How does a binder get a grip on a surface that mixes charged side chains, small nonpolar patches and exposed backbone? Polar groups give up water when they are covered, so each needs a suitable partner in return. That is the problem posed by this site on a DUF4189 domain-containing protein from Stenotrophomonas.

The target: MRNWTLLLGLFVLPAVAFAEGNCPPGFYPIGGQGVQGCASIPGAAASVPPSQAPRQAPKGEWEKRWGAIAEGAVSSQGGSKPTGTAVSQRTESLARSVALDACRRAGGGNCRIAISYYNQCVAMADPVGALNPGAITVSWRAETADLAKRNALRECRGDRNQSCEVVYSACSLPEFRAY

The starting binder, a nanobody: EVQLLESGGGLVQAGDSLRLSCAASGRTSSLNLMGWFRQAPGKEREFVAAIPWYGDDTYYADSVKGRFTISRDNAKNTVYLQMNSLKPEDTAIYYCAASRVFSELYYDEPEEYNYWGQGTQVTVSS

Predicted complex (target, then binder):
């Protein structure tokens, strides 16, 4: 009976994803309007292959990207719903101003920010067909476009099963900036 | 539901003019932006021109600026593309598109548009 020697190669784990904005490694902060959460970095779990980067990961940081939706007053002349959007802006204030300007250029009066968000996706659902009392357009932000769409539809349908349609979706995902 | 119907395409010679029309029908009260896109054989769909439902601004791809003019008639729910000084490179299927929202930065992206017409063929021969 021969002794078997365990060849314990010290495997250095792949570079630990650095925590960003109080999120666990492999996640980045998401939020807006004073709310914060964490979303997974796309492809982080799939980066197992031996195609490791150079001896150390490129230095840099994830920069926030902001989006916003602005809505104006419903025009009595033709029933327009003036709506301006902004995607992938460097600051919240720029995203808000771009969306508000677009809302005004779409003919909006008294344009206001309906939603602002960073490092995530948004969807907007309109009630369509026969409208229940209190049926309204819903905006919803989530970590993926599909999740934002599903939640916007569910909220728009409400308890009365209002018929609804997703009419806008976008993502403002963070951008990596190398040093 | 919004429906878009293009008309006015055809076969013309280089240097000629054409005017495309796009009639919108159905639930048009929510529209914020109208646009024209085109797709040549074997190429991706590209932006041509856009006009907000209200306001004075118009937007053009660099390749058509000065030759094409987008306009609208709100009473008819119709958008027009006047195409002057046509070139063989303008040969494509032209699509009318409409958006529920307006993005001043991304009005030239097809993904920003909710509704599409079936397209009308424009062929410019030498």
């Amino acid at each position: 009976m021969r002794n078997w020697t365990l060849l314990l190669g010290l495997f250095v784990l792949p570079a630990v994803a650095f925590a960003e904005g109080n999120c666990p490694p492999g996640f980045y902060p998401i939020g807006g309007q004073g709310v914060q959460g964490c979303a997974s970095i796309p492809g982080a779990a799939a980066s197992v292959p031996p195609s490791q980067a150079p001896r150390q990961a490129p230095k840099g940081e994830w920069e926030k990207r902001w989006g916003a939706i602005a809505e104006g007053a419903v025009s009595s002349q033709g029933g327009s719903k003036p709506t301006g959007t902004a995607v992938s802006q460097r600051t919240e204030s720029l995203a808000r101003s771009v969306a508000l300007d677009a809302c005004r250029r779409a003919g909006g009066g008294n344009c206001r920010i309906a939603i602002s968000y960073y490092n995530q996706c948004v969807a907007m659902a309109d009630p369509v067909g026969a409208l229940n009392p209190g049926a309204i357009t819903v905006s919803w932000r989530a970590e993926t476009a599909d999740l934002a769409k599903r939640n916007a539809l569910r909220e728009c349908r409400g308890d009365r099963n209002q018929s609804c349609e997703v009419v806008y979706s976008a993502c403002s995902l963070p951008e990596f900036r190398a040093y | 539901e919004v429906q878009l119907l293009e008309s006015g395409g055809g076969l013309v010679q280089a240097g000629d003019s054409l005017r495309l029309s796009c009639a919108a029908s159905g639930r048009t009260s929510s529209l914020n932006l109208m646009g024209w896109f085109r797709q040549a054989p074997g190429k991706e769909r590209e932006f041509v021109a856009a006009i907000p439902w209200y306001g004075d601004d118009t937007y053009y791809a660099d390749s058509v600026k000065g030759r094409f003019t987008i306009s609208r008639d709100n009473a008819k729910n119709t958008v027009y593309l006047q195409m002057n000084s046509l070139k063989p490179e303008d040969t494509a299927i032209y699509y009318c598109a409409a958006s529920r929202v307006f993005s001043e930065l991304y009005y030239d992206e097809p993904e920003e548009y909710n509704y599409w017409g079936q397209g009308t063929q424009v062929t410019v021969s030498s």

Every structure and binding effect here is computed, and none is measured. Residues are numbered sequentially along each chain, without an antibody scheme.

At the start, the binder's CDR3 loop lies along a target strand, with F102 pairing backbone to backbone with target T83 and T85. Binder D57 and E104 form salt bridges to target R105, binder R100 to target D126, and binder R27 to target E165. Each mutant is made from the baseline, the best design so far, and compared with it.

Q: What happens with S to E at binder position 29, in CDR1?

A: Predicted binding is far weaker. S29 rests against target G79 and shares a backbone hydrogen bond with target S80, whereas the mutant cannot be placed reliably. A long, charged side chain may fit poorly against this glycine-rich loop.

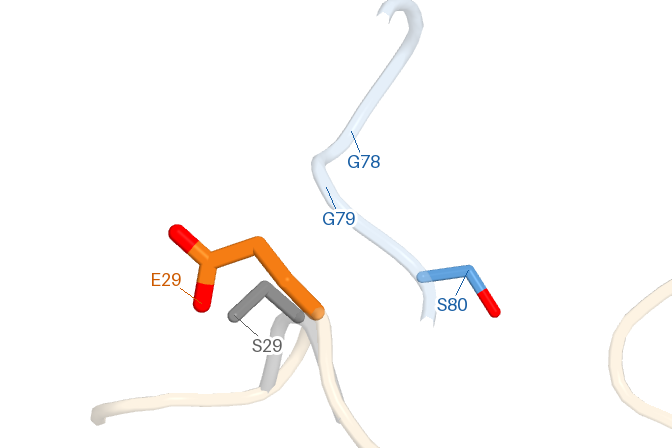
S to E at position 29, overlaid on the baseline pose, with the old side chain gray, the new one orange and target G78, G79 and S80 blue. Dashes in these pictures mark polar contacts in a single prediction; the text follows the consensus of the predictions, so the two can differ.

Q: And Y to F at position 115, in CDR3?

A: This mutant is predicted to bind far more weakly. Y115 hydrogen bonds to target E165, and with phenylalanine no convincing complex emerges. Only a hydroxyl is removed, which suggests that this bond matters.

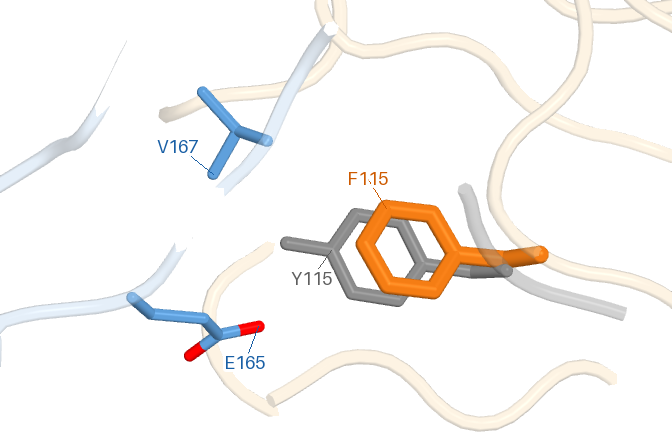
Y to F at position 115, beside target E165 and V167.

Q: What about E to S at position 109, also in CDR3?

A: It is predicted to strengthen binding, and the mutant becomes the baseline. Neither residue keeps a lasting contact with the target, so the contacts do not explain the gain.

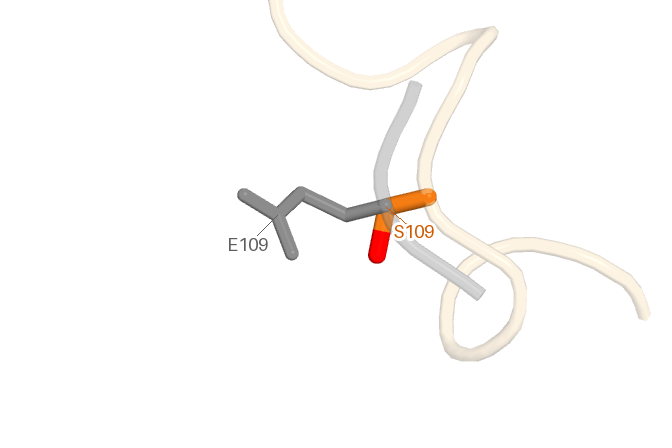
E to S at position 109, with no target residue near enough to draw.

Q: Suppose we combine S to A at position 29 with S to D at position 103, in CDR3?

A: The pair is predicted to weaken binding greatly. In the baseline, S29 bonds through its backbone to target S80 and S103 grazes target T85. The mutant has no dependable bound arrangement, and we cannot tell which mutation is responsible.

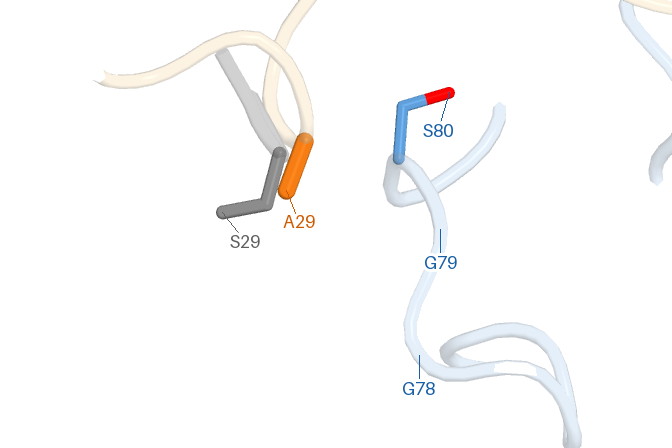
S to A at position 29, near target G78, G79 and S80.

Q: How does N to A at position 114, in CDR3, fare?

A: Predicted binding is weaker. N114 lies against target V167 and hydrogen bonds to its backbone, while alanine only brushes that valine. The amide probably earns its place by satisfying an exposed backbone group, which a methyl cannot do.

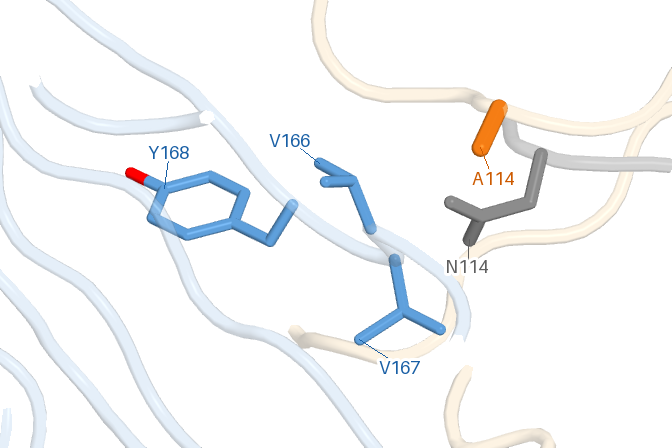
N to A at position 114, with target V166, V167 and Y168.

Q: What do you expect from P to S at position 52, in CDR2?

A: The mutant is predicted to bind more tightly, and S52 joins S109 in the baseline. Proline only skims target R105 and A106, but serine hydrogen bonds to the backbone of R105. Elsewhere, binder S29 gains a bond to the backbone of target G79, and binder N32 settles against target A106. Serine can donate hydrogen bonds where proline cannot, and it may also let CDR1 seat more closely.

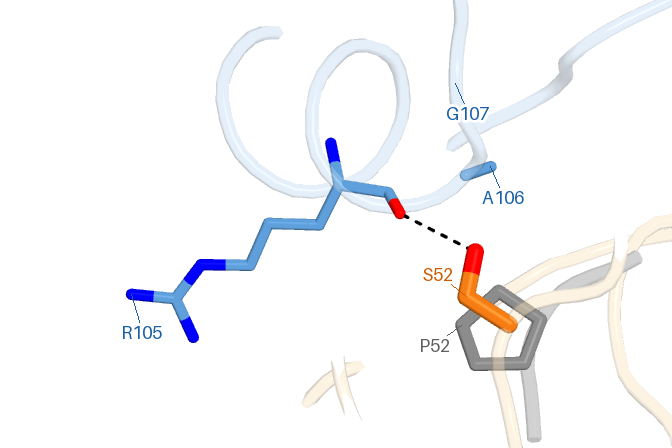
P to S at position 52, with target R105, A106 and G107.

Q: Now take V to D at position 101 with E to K at position 104, both in CDR3. What follows?

A: Predicted binding is much weaker. Binder V101 nestles against target T83, T85 and Y168, while binder E104 touches target R105 and forms a salt bridge with it, close to the like charge of target D101. The mutant finds no reliable placement. Burying an aspartate and bringing a lysine toward an arginine could both be costly, but their effects are not separated here.

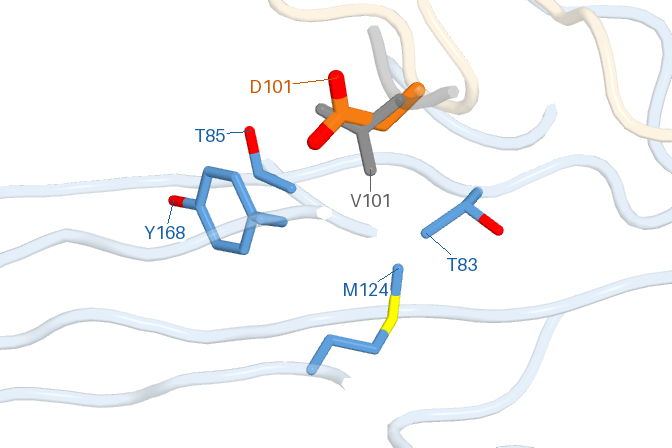
V to D at position 101, overlaid on the baseline pose, among target T83, T85, M124 and Y168.

Q: What does L to E at position 105, in CDR3, do?

A: It is predicted to weaken binding sharply. Leucine makes only glancing contact with target V87, yet the mutant yields no trustworthy complex. So small a contact hardly explains the loss. One possibility is too much negative charge next to binder E104.

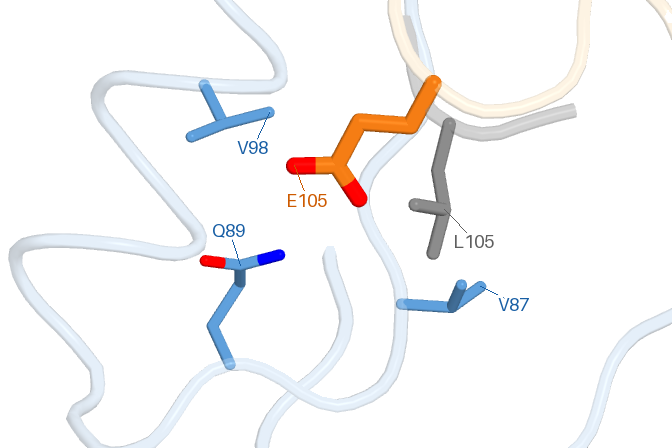
L to E at position 105, overlaid on the baseline pose, with target V87, Q89 and V98.

Q: How about S to G at position 29 together with S to P at position 103?

A: This mutant is predicted to bind much more weakly. In the baseline, S29 hydrogen bonds to the backbone of target G79 and S103 lightly touches target T85; the mutant's position is uncertain. Glycine loosens a backbone and proline constrains it, so either could disturb its loop.

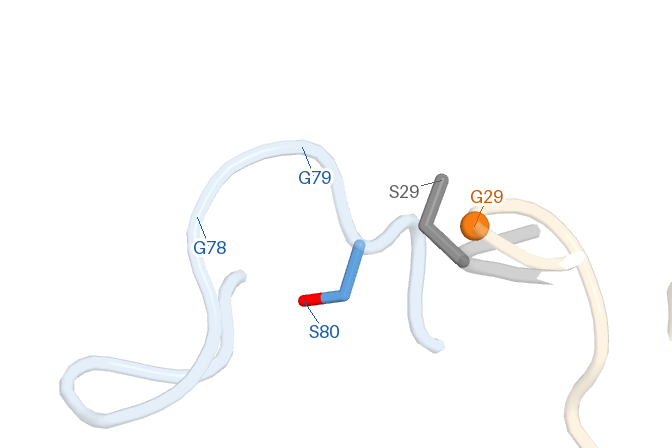
S to G at position 29, overlaid on the baseline pose, near target G78, G79 and S80.

Q: And S to P at position 103 by itself?

A: Predicted binding is again far weaker. Serine's light touch on target T85 gives way to a complex that cannot be modelled with confidence. Proline may distort the backbone pairing of neighbouring binder F102 with the target strand. Since it does such damage alone, the effect of glycine at position 29 remains unknown.

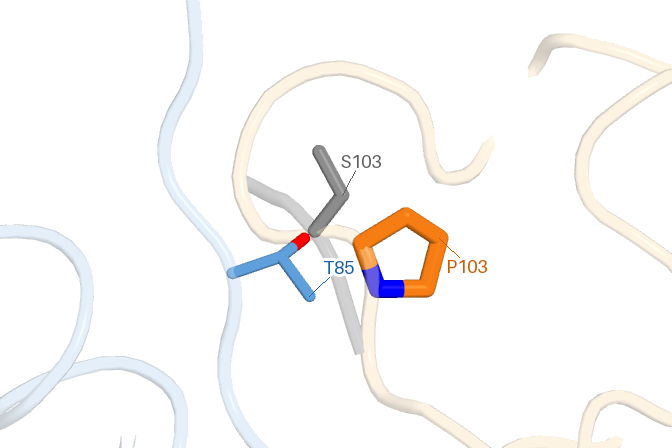
S to P at position 103, beside target T85.

Q: What comes of D to E at position 57, in CDR2?

A: The mutation is predicted to weaken binding. Glutamate keeps the salt bridge to target R105 and adds packing against it, and binder F102 gains contact with target A106. However, binder S29 loses its bond to target G79, and binder N32 loses its packing against A106. The extra methylene may shift the binder at the expense of CDR1.

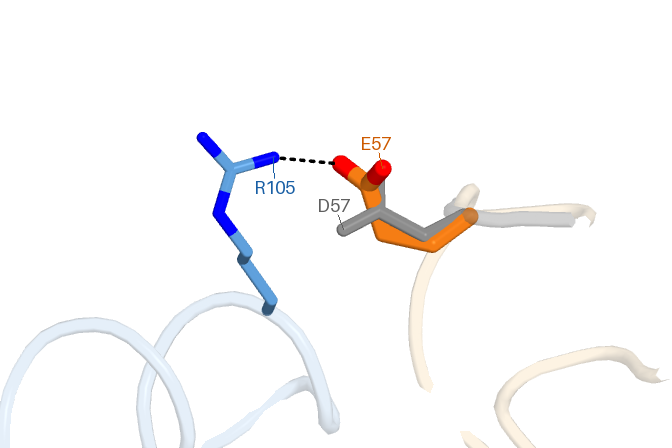
D to E at position 57, with target R105.

Q: Staying in CDR2, what about G to T at position 55?

A: Binding is predicted to be far weaker. G55 sits just within reach of target R105, A106 and G107, and with threonine no clear binding mode is found. A branched side chain may lack room here, or the loop may need backbone angles that favor glycine.

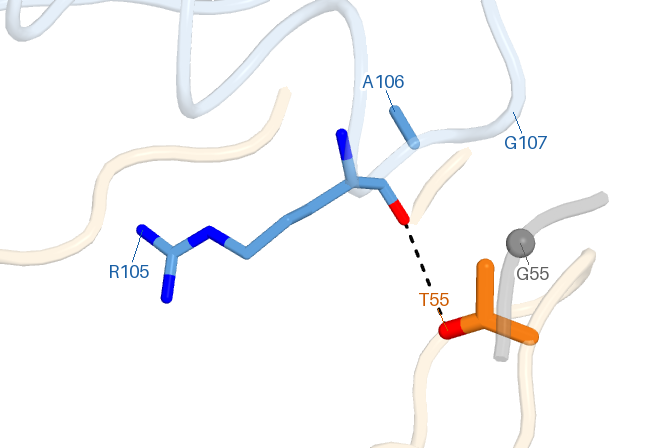
G to T at position 55, near target R105, A106 and G107.

Q: Consider E to A at position 104 with Y to F at position 106, both in CDR3. Which way does it go?

A: Predicted binding is stronger, and both mutations enter the baseline. Alanine gives up the packing and salt bridge with target R105, but also removes a negative charge from beside target D101. Phenylalanine rests against target V87, which tyrosine scarcely reaches. Less repulsion, better nonpolar contact or both could account for the gain.

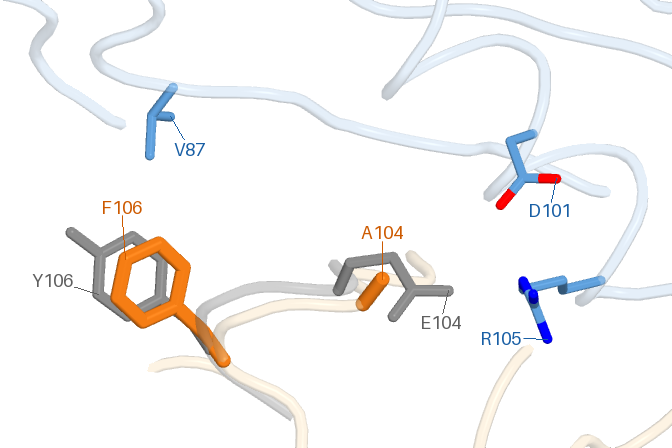
E to A at position 104 and Y to F at position 106, with target V87, D101 and R105.

Q: On this baseline, what does L to E at position 105 do?

A: This time the mutant is predicted to bind more tightly, and it becomes the baseline. Leucine grazes target Q89, glutamate grazes target V87 and Q89, and binder F106 loses its packing against V87, so the contacts offer no clear reason. The background differs from the earlier attempt only at positions 104 and 106. Perhaps the loop accepts a glutamate here once the one next door is gone.

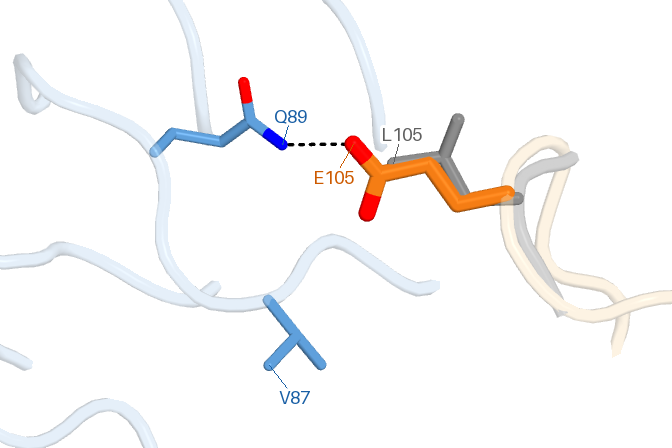
L to E at position 105, with target V87 and Q89.

Q: What if N to H at position 32, in CDR1, accompanies Y to S at position 115?

A: Together they are predicted to weaken binding greatly. N32 hydrogen bonds to the backbone of target K81 and T83 and fits against target P82, T83 and A106, while Y115 bonds to target E165. The mutant has no well-defined placement. Histidine may be too bulky and serine too short, though neither is tested alone.

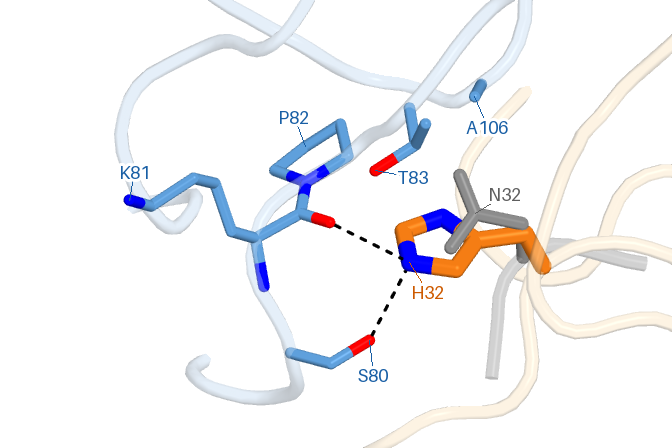
N to H at position 32, among target S80, K81, P82, T83 and A106.

The best design overall carries P to S at position 52, E to A at 104, L to E at 105, Y to F at 106 and E to S at 109. It is predicted to bind far more tightly than the starting nanobody, and its interface is modelled with confidence.

Its sequence: EVQLLESGGGLVQAGDSLRLSCAASGRTSSLNLMGWFRQAPGKEREFVAAISWYGDDTYYADSVKGRFTISRDNAKNTVYLQMNSLKPEDTAIYYCAASRVFSAEFYDSPEEYNYWGQGTQVTVSS

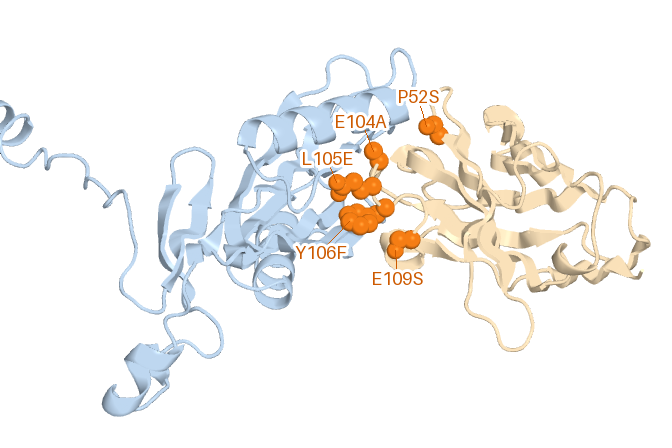
The whole final complex, with the target pale blue, the binder pale orange and side chains that differ from the start as orange spheres.

So what does this target want? The predictions favor a binder that satisfies its exposed backbone. Binder F102 pairs with the strand at target T83 and T85, while small polar residues at binder positions 29, 32, 52 and 114 bond to backbone elsewhere. Nonpolar side chains fill the centre, with binder V101 against target Y168 and the F102 ring against target A102 and R105. Around them, the target's charges meet partners of suitable reach: aspartate at binder position 57 for R105, arginine at 100 for D126, and a tyrosine hydroxyl at 115 for E165.

The predictions also favor serine at binder position 109, and glutamate at 105 when A104 and F106 accompany it, though not alongside E104 and Y106. They argue against glutamate at 29 or 57, threonine in place of glycine at 55, proline at 103, and removing the hydrogen-bonding groups at 114 and 115.